The starting design is a 94-residue minibinder modelled against a ryanodine receptor Ryr domain-containing protein from the Terrabacteria group.

Target sequence: MTKEIIEKLADLEHEQWVKWSKSVAHEVSLERRERWQAYWIPYSALSEEIKEQDRVWARKVLEVIENGTE

Starting design: SYRHRDAMRGADKAAPMSPADAEGIASKLATLIMIFLRPKLEEMRRSGLSDAAIERWVRRRLRSMHPLVLREAIIKLRAWLADPEAGNAELDAN

Predicted complex (target, then binder):
């Protein structure tokens, strides 16, 4: 349950980042845009190392909700 | 990091999504929050807490969330309280 929710939250965070980065891609350097394009793929296709970055955020979200104030 | 948002300083560089995209993400996040809270929500109902008391508790837990996320979560909470079976079906369909 909690692990499944963490995966879905991480997936959602990745979707948000992809949408955001695409919307501002014309404003960033070519070098940054090229790095970003490598990650404009589904969450399920990301390496475990990259997925873990999203999971850190997801765990913080749940911690805040669970504790009420953080 | 390659996903760092430091280029988002300044209002002209901080307009990342359409309102429709922002609402869609907020709705999905609110759904996941409701699923996470559901065991506690069920416990509170079994214990006899009123709908108003449950809503106050949820608002307090989510007070640091983005306003769109909070609004979407409260909409989903009220629907769930009015008809928990239909609410569960709606939450689980996503």

The binder's second helix lies along the target, with I25, L29 and L32 against the target's L9 and L12 region and I33, F36 and L37 around its I65. Binder D21 and K28 form salt bridges with target K19 and E15. The binder's N-terminal stretch reaches target W20 and Y39, while its third helix meets the target's C-terminal end.

All structures and binding effects here are computed estimates that experiments would have to confirm. Each mutant is made from, and compared with, the best design so far, called the incumbent.

## Y2V and I25L

Binder Y2, in a loop, rests against target Y39, I50 and Q53, and I25, in helix 2, against target L12 and Q16. How does the Y2V/I25L mutant stack up against the incumbent on predicted binding?

It falls behind and is dropped. The model cannot place it reliably. Losing the aromatic ring or changing the branching at position 25 could spoil the fit, but the two effects cannot be separated.

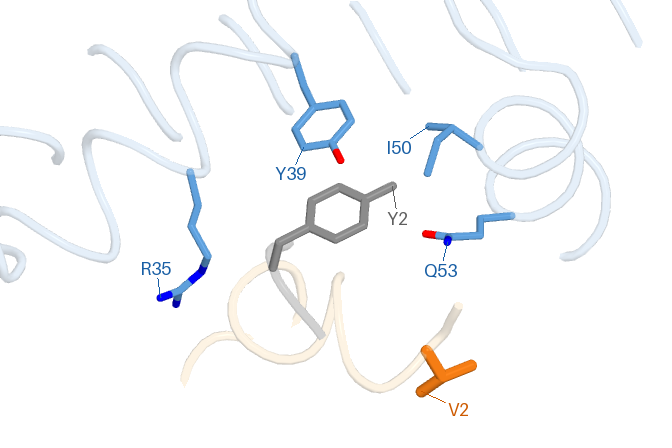
Y2V with the designs superimposed, showing the old side chain in gray, the new one in orange, and target R35, Y39, I50 and Q53 in blue. Each close-up shows one of several predicted models, with close polar atoms joined by dashes; the text follows the consensus of the predictions, so the two can differ.

## S64Y

Binder S64, in the loop after helix 3, just grazes target V64. What consequence does S64Y have for modelled binding?

Essentially none, so the starting design stays. The tyrosine leans on target E70 and the binder shifts position. A contact with the very end of the target chain may be too mobile to add much.

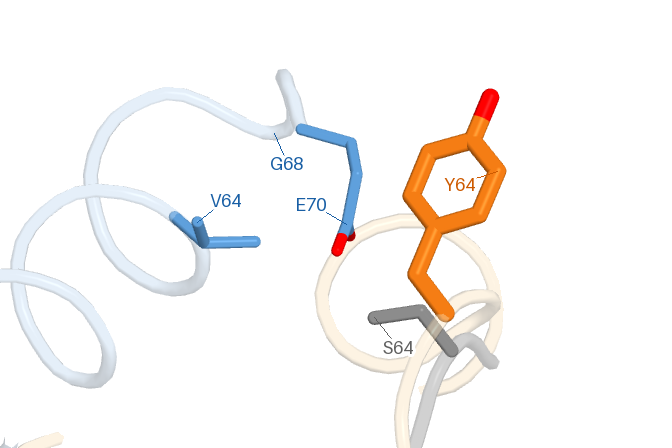
S64Y beside target V64, G68 and E70.

## H4D

Binder H4, in the N-terminal loop, makes only glancing contact with target R32 and W36. Is H4D expected to make the association less stable?

No, the computed association becomes more stable, and this mutant becomes the incumbent. D4 lies against target R35 and forms a salt bridge with it, while binder A15 gains contact with target V24. A carboxylate probably suits this arginine-bearing patch better than a mostly neutral histidine does.

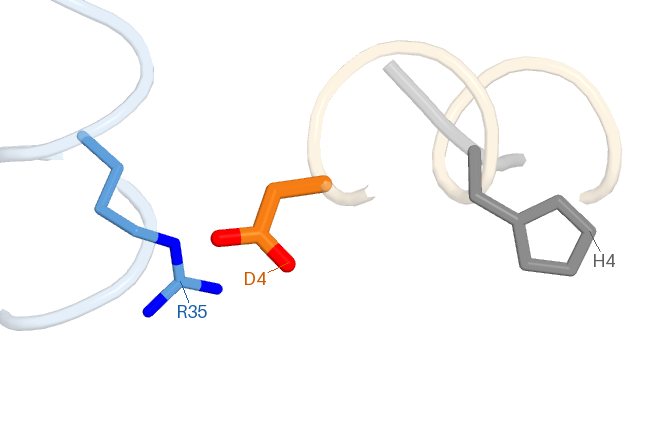
H4D beside target R35, with the designs superimposed.

## D12A

Binder D12, a loop residue, sits against target W20. Would D12A hurt the binder's predicted grip?

Yes, it is predicted to weaken binding, so D12 stays. The alanine keeps no consistent contact, and binder A15 loses target V24. The aspartate may help shape this loop as well as touch the tryptophan.

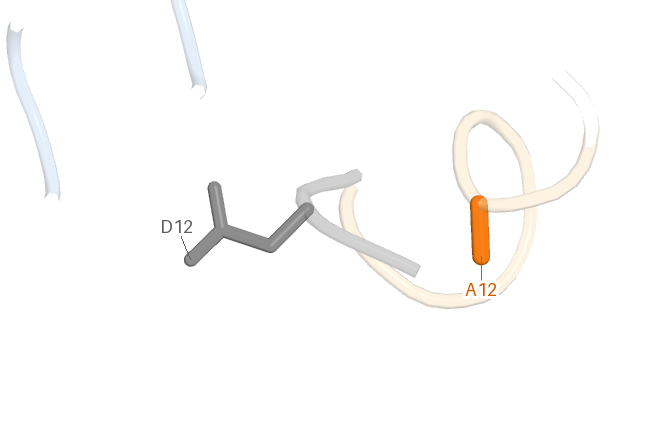
D12A with the designs superimposed and no target residue near enough to draw.

## L29V and L32V

In helix 2, binder L29 touches target L12, and L32 touches target K8 and L9. Where does the L29V/L32V mutant stand against the incumbent on computed binding?

It stands far behind and is discarded. No dependable bound arrangement emerges. Valine has a shorter reach than leucine and favors helices less, so either packing or the helix itself may suffer, though neither mutation can be singled out.

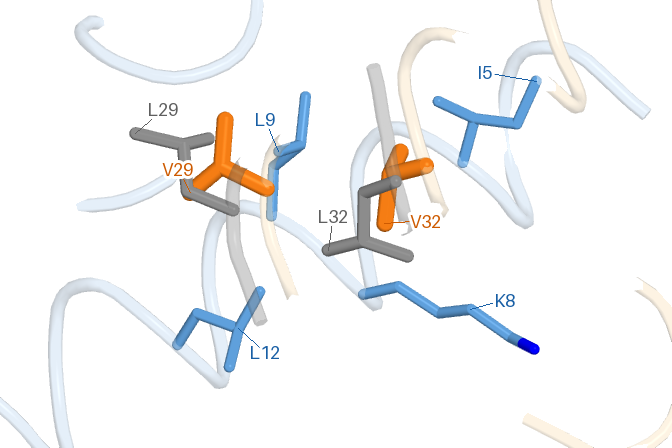
L29V and L32V facing target I5, K8, L9 and L12.

## I35W

Binder I35, in helix 2, rests on target I5. What does I35W do to predicted binding?

It stays about the same, and I35 is retained. The tryptophan reaches target M1 as well as I5, and binder R3 gains contacts with target W17, W36 and Y39. However, binder A15, F36 and L62 lose target V24, I5 and I65, respectively. The gains and losses plausibly cancel.

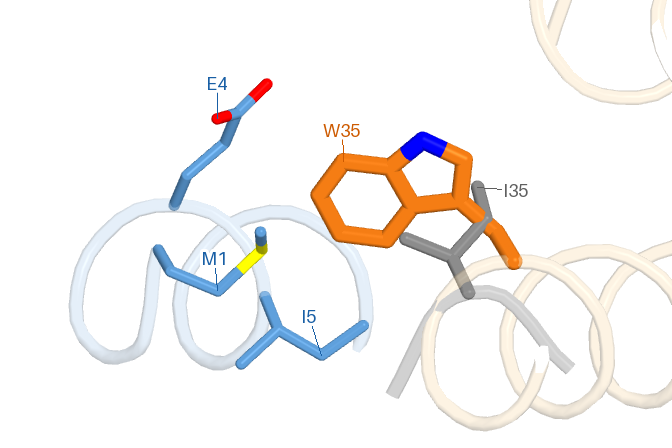
I35W near target M1, E4 and I5.

## D6N and I33N

Binder D6, in helix 1, has no lasting target contact, while I33, in helix 2, presses on target I65. Do D6N and I33N make the modelled complex less stable?

Yes, far less stable in the prediction, and neither is kept. The mutant's placement is too uncertain to read contacts from. A polar amide facing the target's hydrophobic I65 is a plausible cause, although the lost charge at position 6 may contribute.

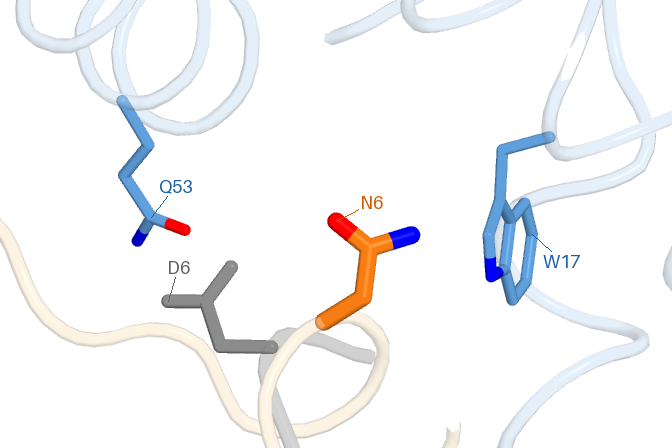
D6N with target W17 and Q53.

## I25A

In the incumbent, I25 of helix 2 nestles among target L12, E15 and Q16. Would I25A be expected to loosen the binder's hold?

Yes, predicted binding weakens greatly, so I25 stays. The model finds no convincing way to seat this mutant. Because the mutation comes alone, the loss belongs to position 25, where a methyl group probably leaves empty the space that isoleucine fills.

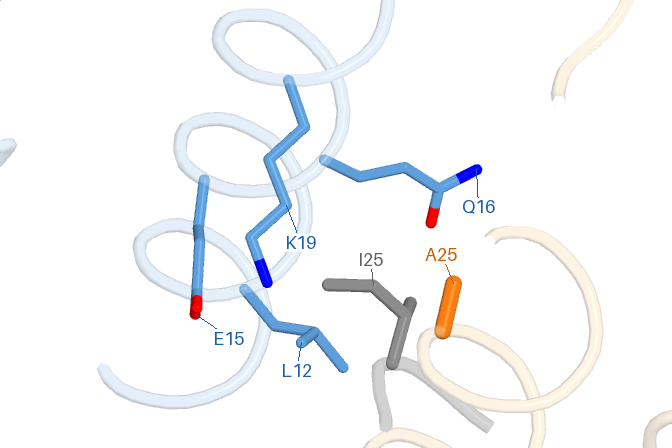
I25A among target L12, E15, Q16 and K19.

## M8W and I33V

Binder M8, in helix 1, contacts target W20, R32 and W36, and I33, in helix 2, contacts target I65. How does the M8W/I33V mutant compare with the incumbent on modelled binding?

It trails by a wide margin and is set aside, with no trustworthy bound structure. A rigid indole may crowd a site that flexible methionine fits, or valine may cover target I65 poorly. The pairing leaves both possibilities open.

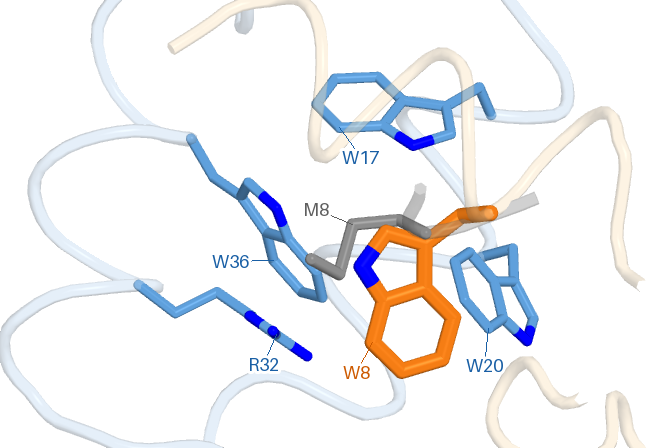
M8W among target W17, W20, R32 and W36.

## F36V

Binder F36, in helix 2, lies against target I5, L62, I65 and E66. What consequence does F36V have for computed binding?

Predicted binding becomes much stronger, and F36V joins H4D in the incumbent. Valine still meets target I5, L62 and I65 but gives up E66. Binder M17, R61 and M65 gain packing against target K19, N67 and V64, respectively. Meanwhile binder L62 leaves target I65, and R63 loses its hydrogen bond to the backbone of target G68. The phenyl ring may be too bulky here, with valine letting the surfaces settle together.

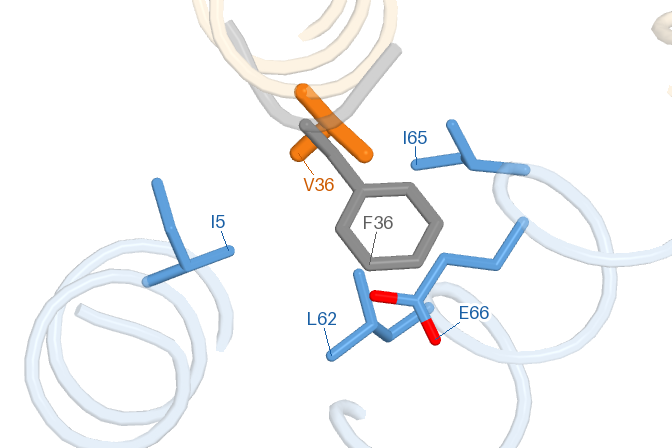
F36V facing target I5, L62, I65 and E66.

## S64P

The binder's loop residue S64 now brushes target V64 and T69. Does S64P destabilize the predicted association?

No, computed stability is about the same, and the incumbent stands. Proline makes fuller contact with both residues, to no clear benefit. With tyrosine also neutral earlier, this position appears tolerant.

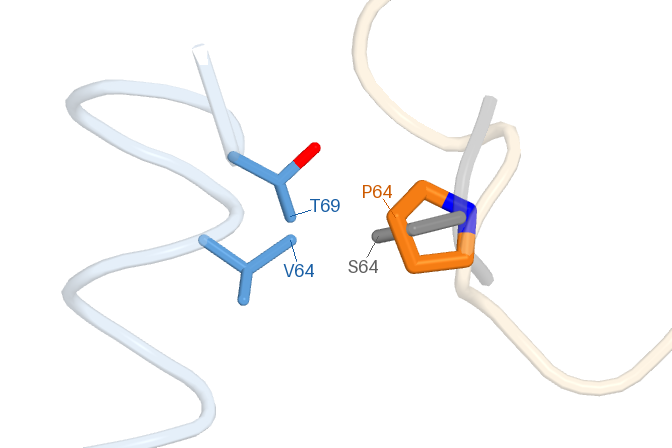
S64P beside target V64 and T69.

## R9P

Binder R9, in helix 1, forms a salt bridge with target E13. Would R9P hurt the modelled grip?

No, binding is expected to hold steady, though the mutation is not adopted. Proline loses the bridge and finds no regular partner. The contacts do not explain why this costs so little, but exposed salt bridges often contribute only modestly because water competes for both charges.

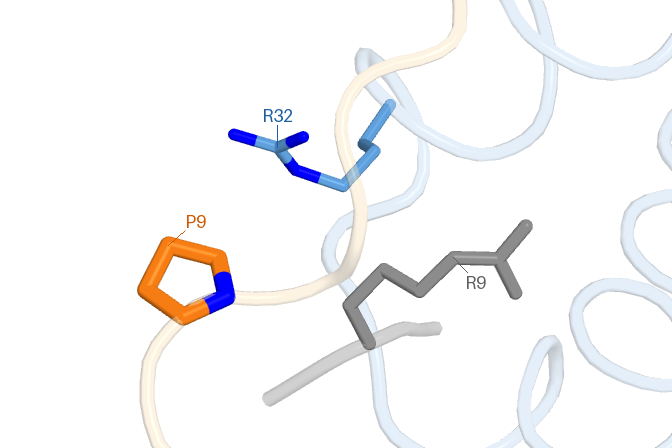
R9P near target R32, with the designs superimposed.

## D21Y and M65L

Binder D21, in helix 2, touches target K19 and forms a salt bridge with it. M65, in a binder loop, covers target V64 and I65. How does the D21Y/M65L mutant measure up on predicted binding?

It comes in behind the incumbent and is dropped. Y21 contacts target Q16 instead, and L65 keeps only target V64. Binder M17 and I25 lose target K19 and L12, although binder L62 regains target I65. The broken charge pair, the reduced packing or both could be responsible.

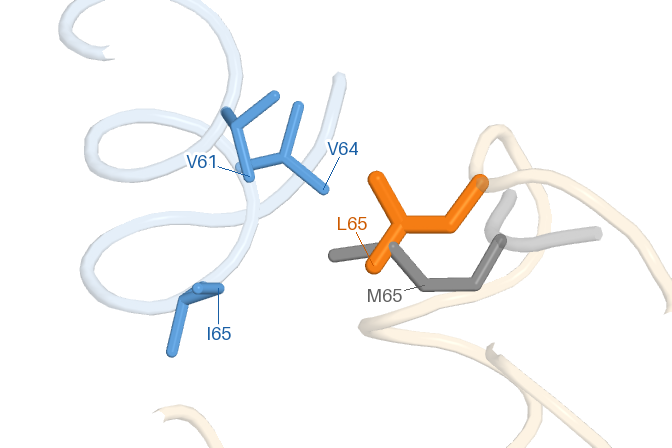
M65L beside target V61, V64 and I65.

## L29W and R63N

Binder L29, in helix 2, meets target L12, while the loop residue R63 skims target E70. What effect do L29W and R63N have on modelled binding?

Hardly any, so neither is carried forward. W29 spreads over target L9, L12, E13 and V61 and hydrogen-bonds to Q16, while N63 lightly touches target T69. Target L12 gains binder L32 but loses I25. Position 29 seems to have room for a large ring, though its added contacts may be offset nearby or by R63N.

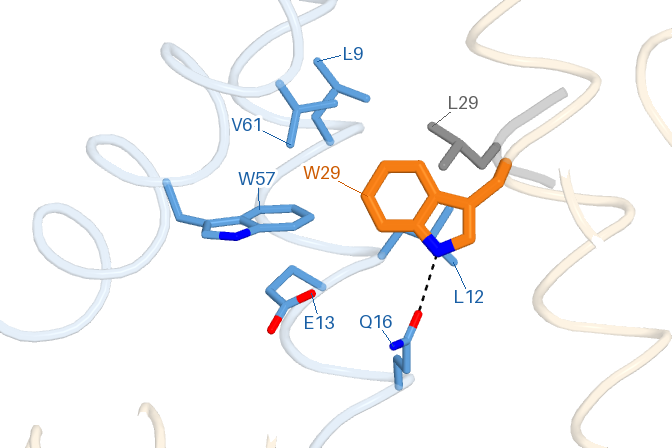
L29W among target L9, L12, E13, Q16, W57 and V61.

## I35P

Binder I35, in helix 2, now makes only faint contact with target I5. Is I35P predicted to make the association less stable?

Yes, the modelled association weakens, and I35 remains. Proline has no persistent target contact. Since tryptophan is tolerated here, the likelier problem is the backbone: proline lacks the amide hydrogen that a helix uses and may distort it next to V36.

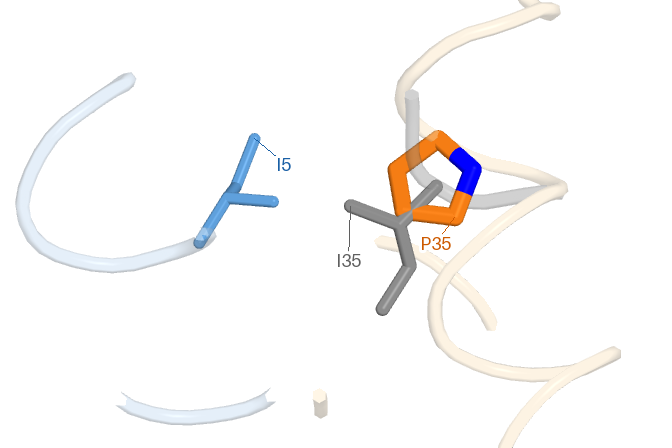
I35P beside target I5.

## Y2P and A14Y

Both positions lie in binder loops, where Y2 now touches target Q53 and A14 has no regular partner. Would Y2P and A14Y hurt the binder's computed grip?

No, they are predicted to improve it, and both are kept. P2 rests on target Y39 and makes a backbone hydrogen bond to R35, while Y14 still lacks a consistent contact. Binder D4 gains a hydrogen bond to target W36, and K13 gains a salt bridge with target E13 and a backbone hydrogen bond to Q16. Proline may stiffen the N-terminus usefully, or tyrosine may reposition the neighboring K13, so neither earns the credit alone.

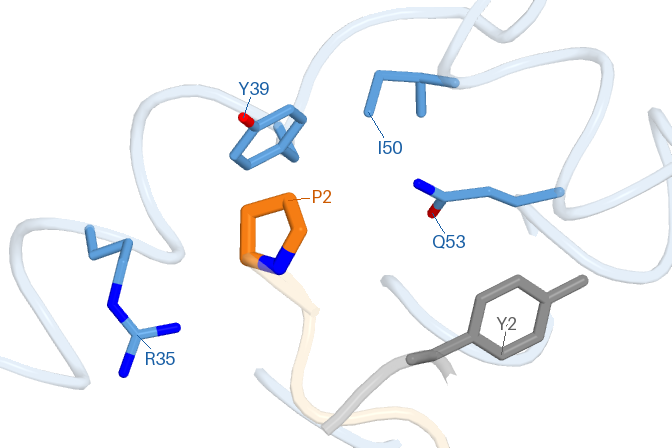
Y2P near target R35, Y39, I50 and Q53, with the designs superimposed.

## The final design and what the target wants

The best design of the series carries Y2P, H4D, A14Y and F36V. Its predicted binding is far better than the starting design's, and its interface is modelled with confidence.

Final sequence: SPRDRDAMRGADKYAPMSPADAEGIASKLATLIMIVLRPKLEEMRRSGLSDAAIERWVRRRLRSMHPLVLREAIIKLRAWLADPEAGNAELDAN

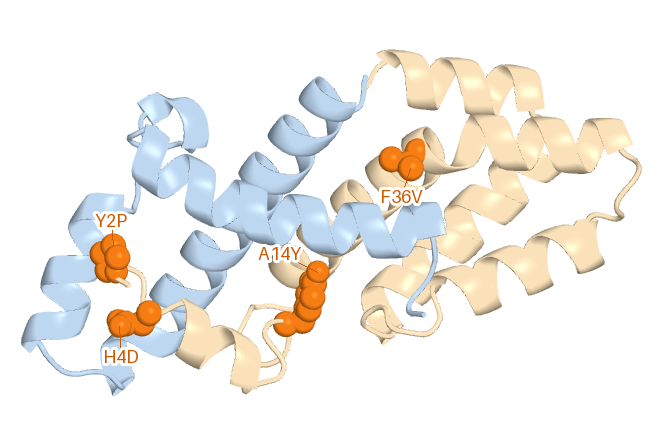
The whole final complex, with the target in pale blue, the binder in pale orange and the side chains that differ from the start as orange spheres.

The predictions favor an unbroken helix 2 with a hydrophobic face fitted to target I5, L9, L12, L62 and I65. The clearest preferences are isoleucine over alanine at binder position 25 and compact valine over phenylalanine at 36. Paired mutations suggest, less firmly, keeping leucine or something larger at 29, leucine at 32 and isoleucine at 33.

Around this core, they favor aspartate at binder position 4, facing target R32 and R35, and aspartate over alanine at 12. Binder P2 and Y14 are supported only together, as are D21 opposite target K19 and M65 over target V64 and I65. Methionine at 8, against target W17 and W20, is the safer choice, though it is never varied alone. Binder positions 9 and 64, and probably 63, appear forgiving. The predictions argue against proline at 35 and against trimming I25, and more tentatively against polar or shortened side chains in the middle of the hydrophobic face.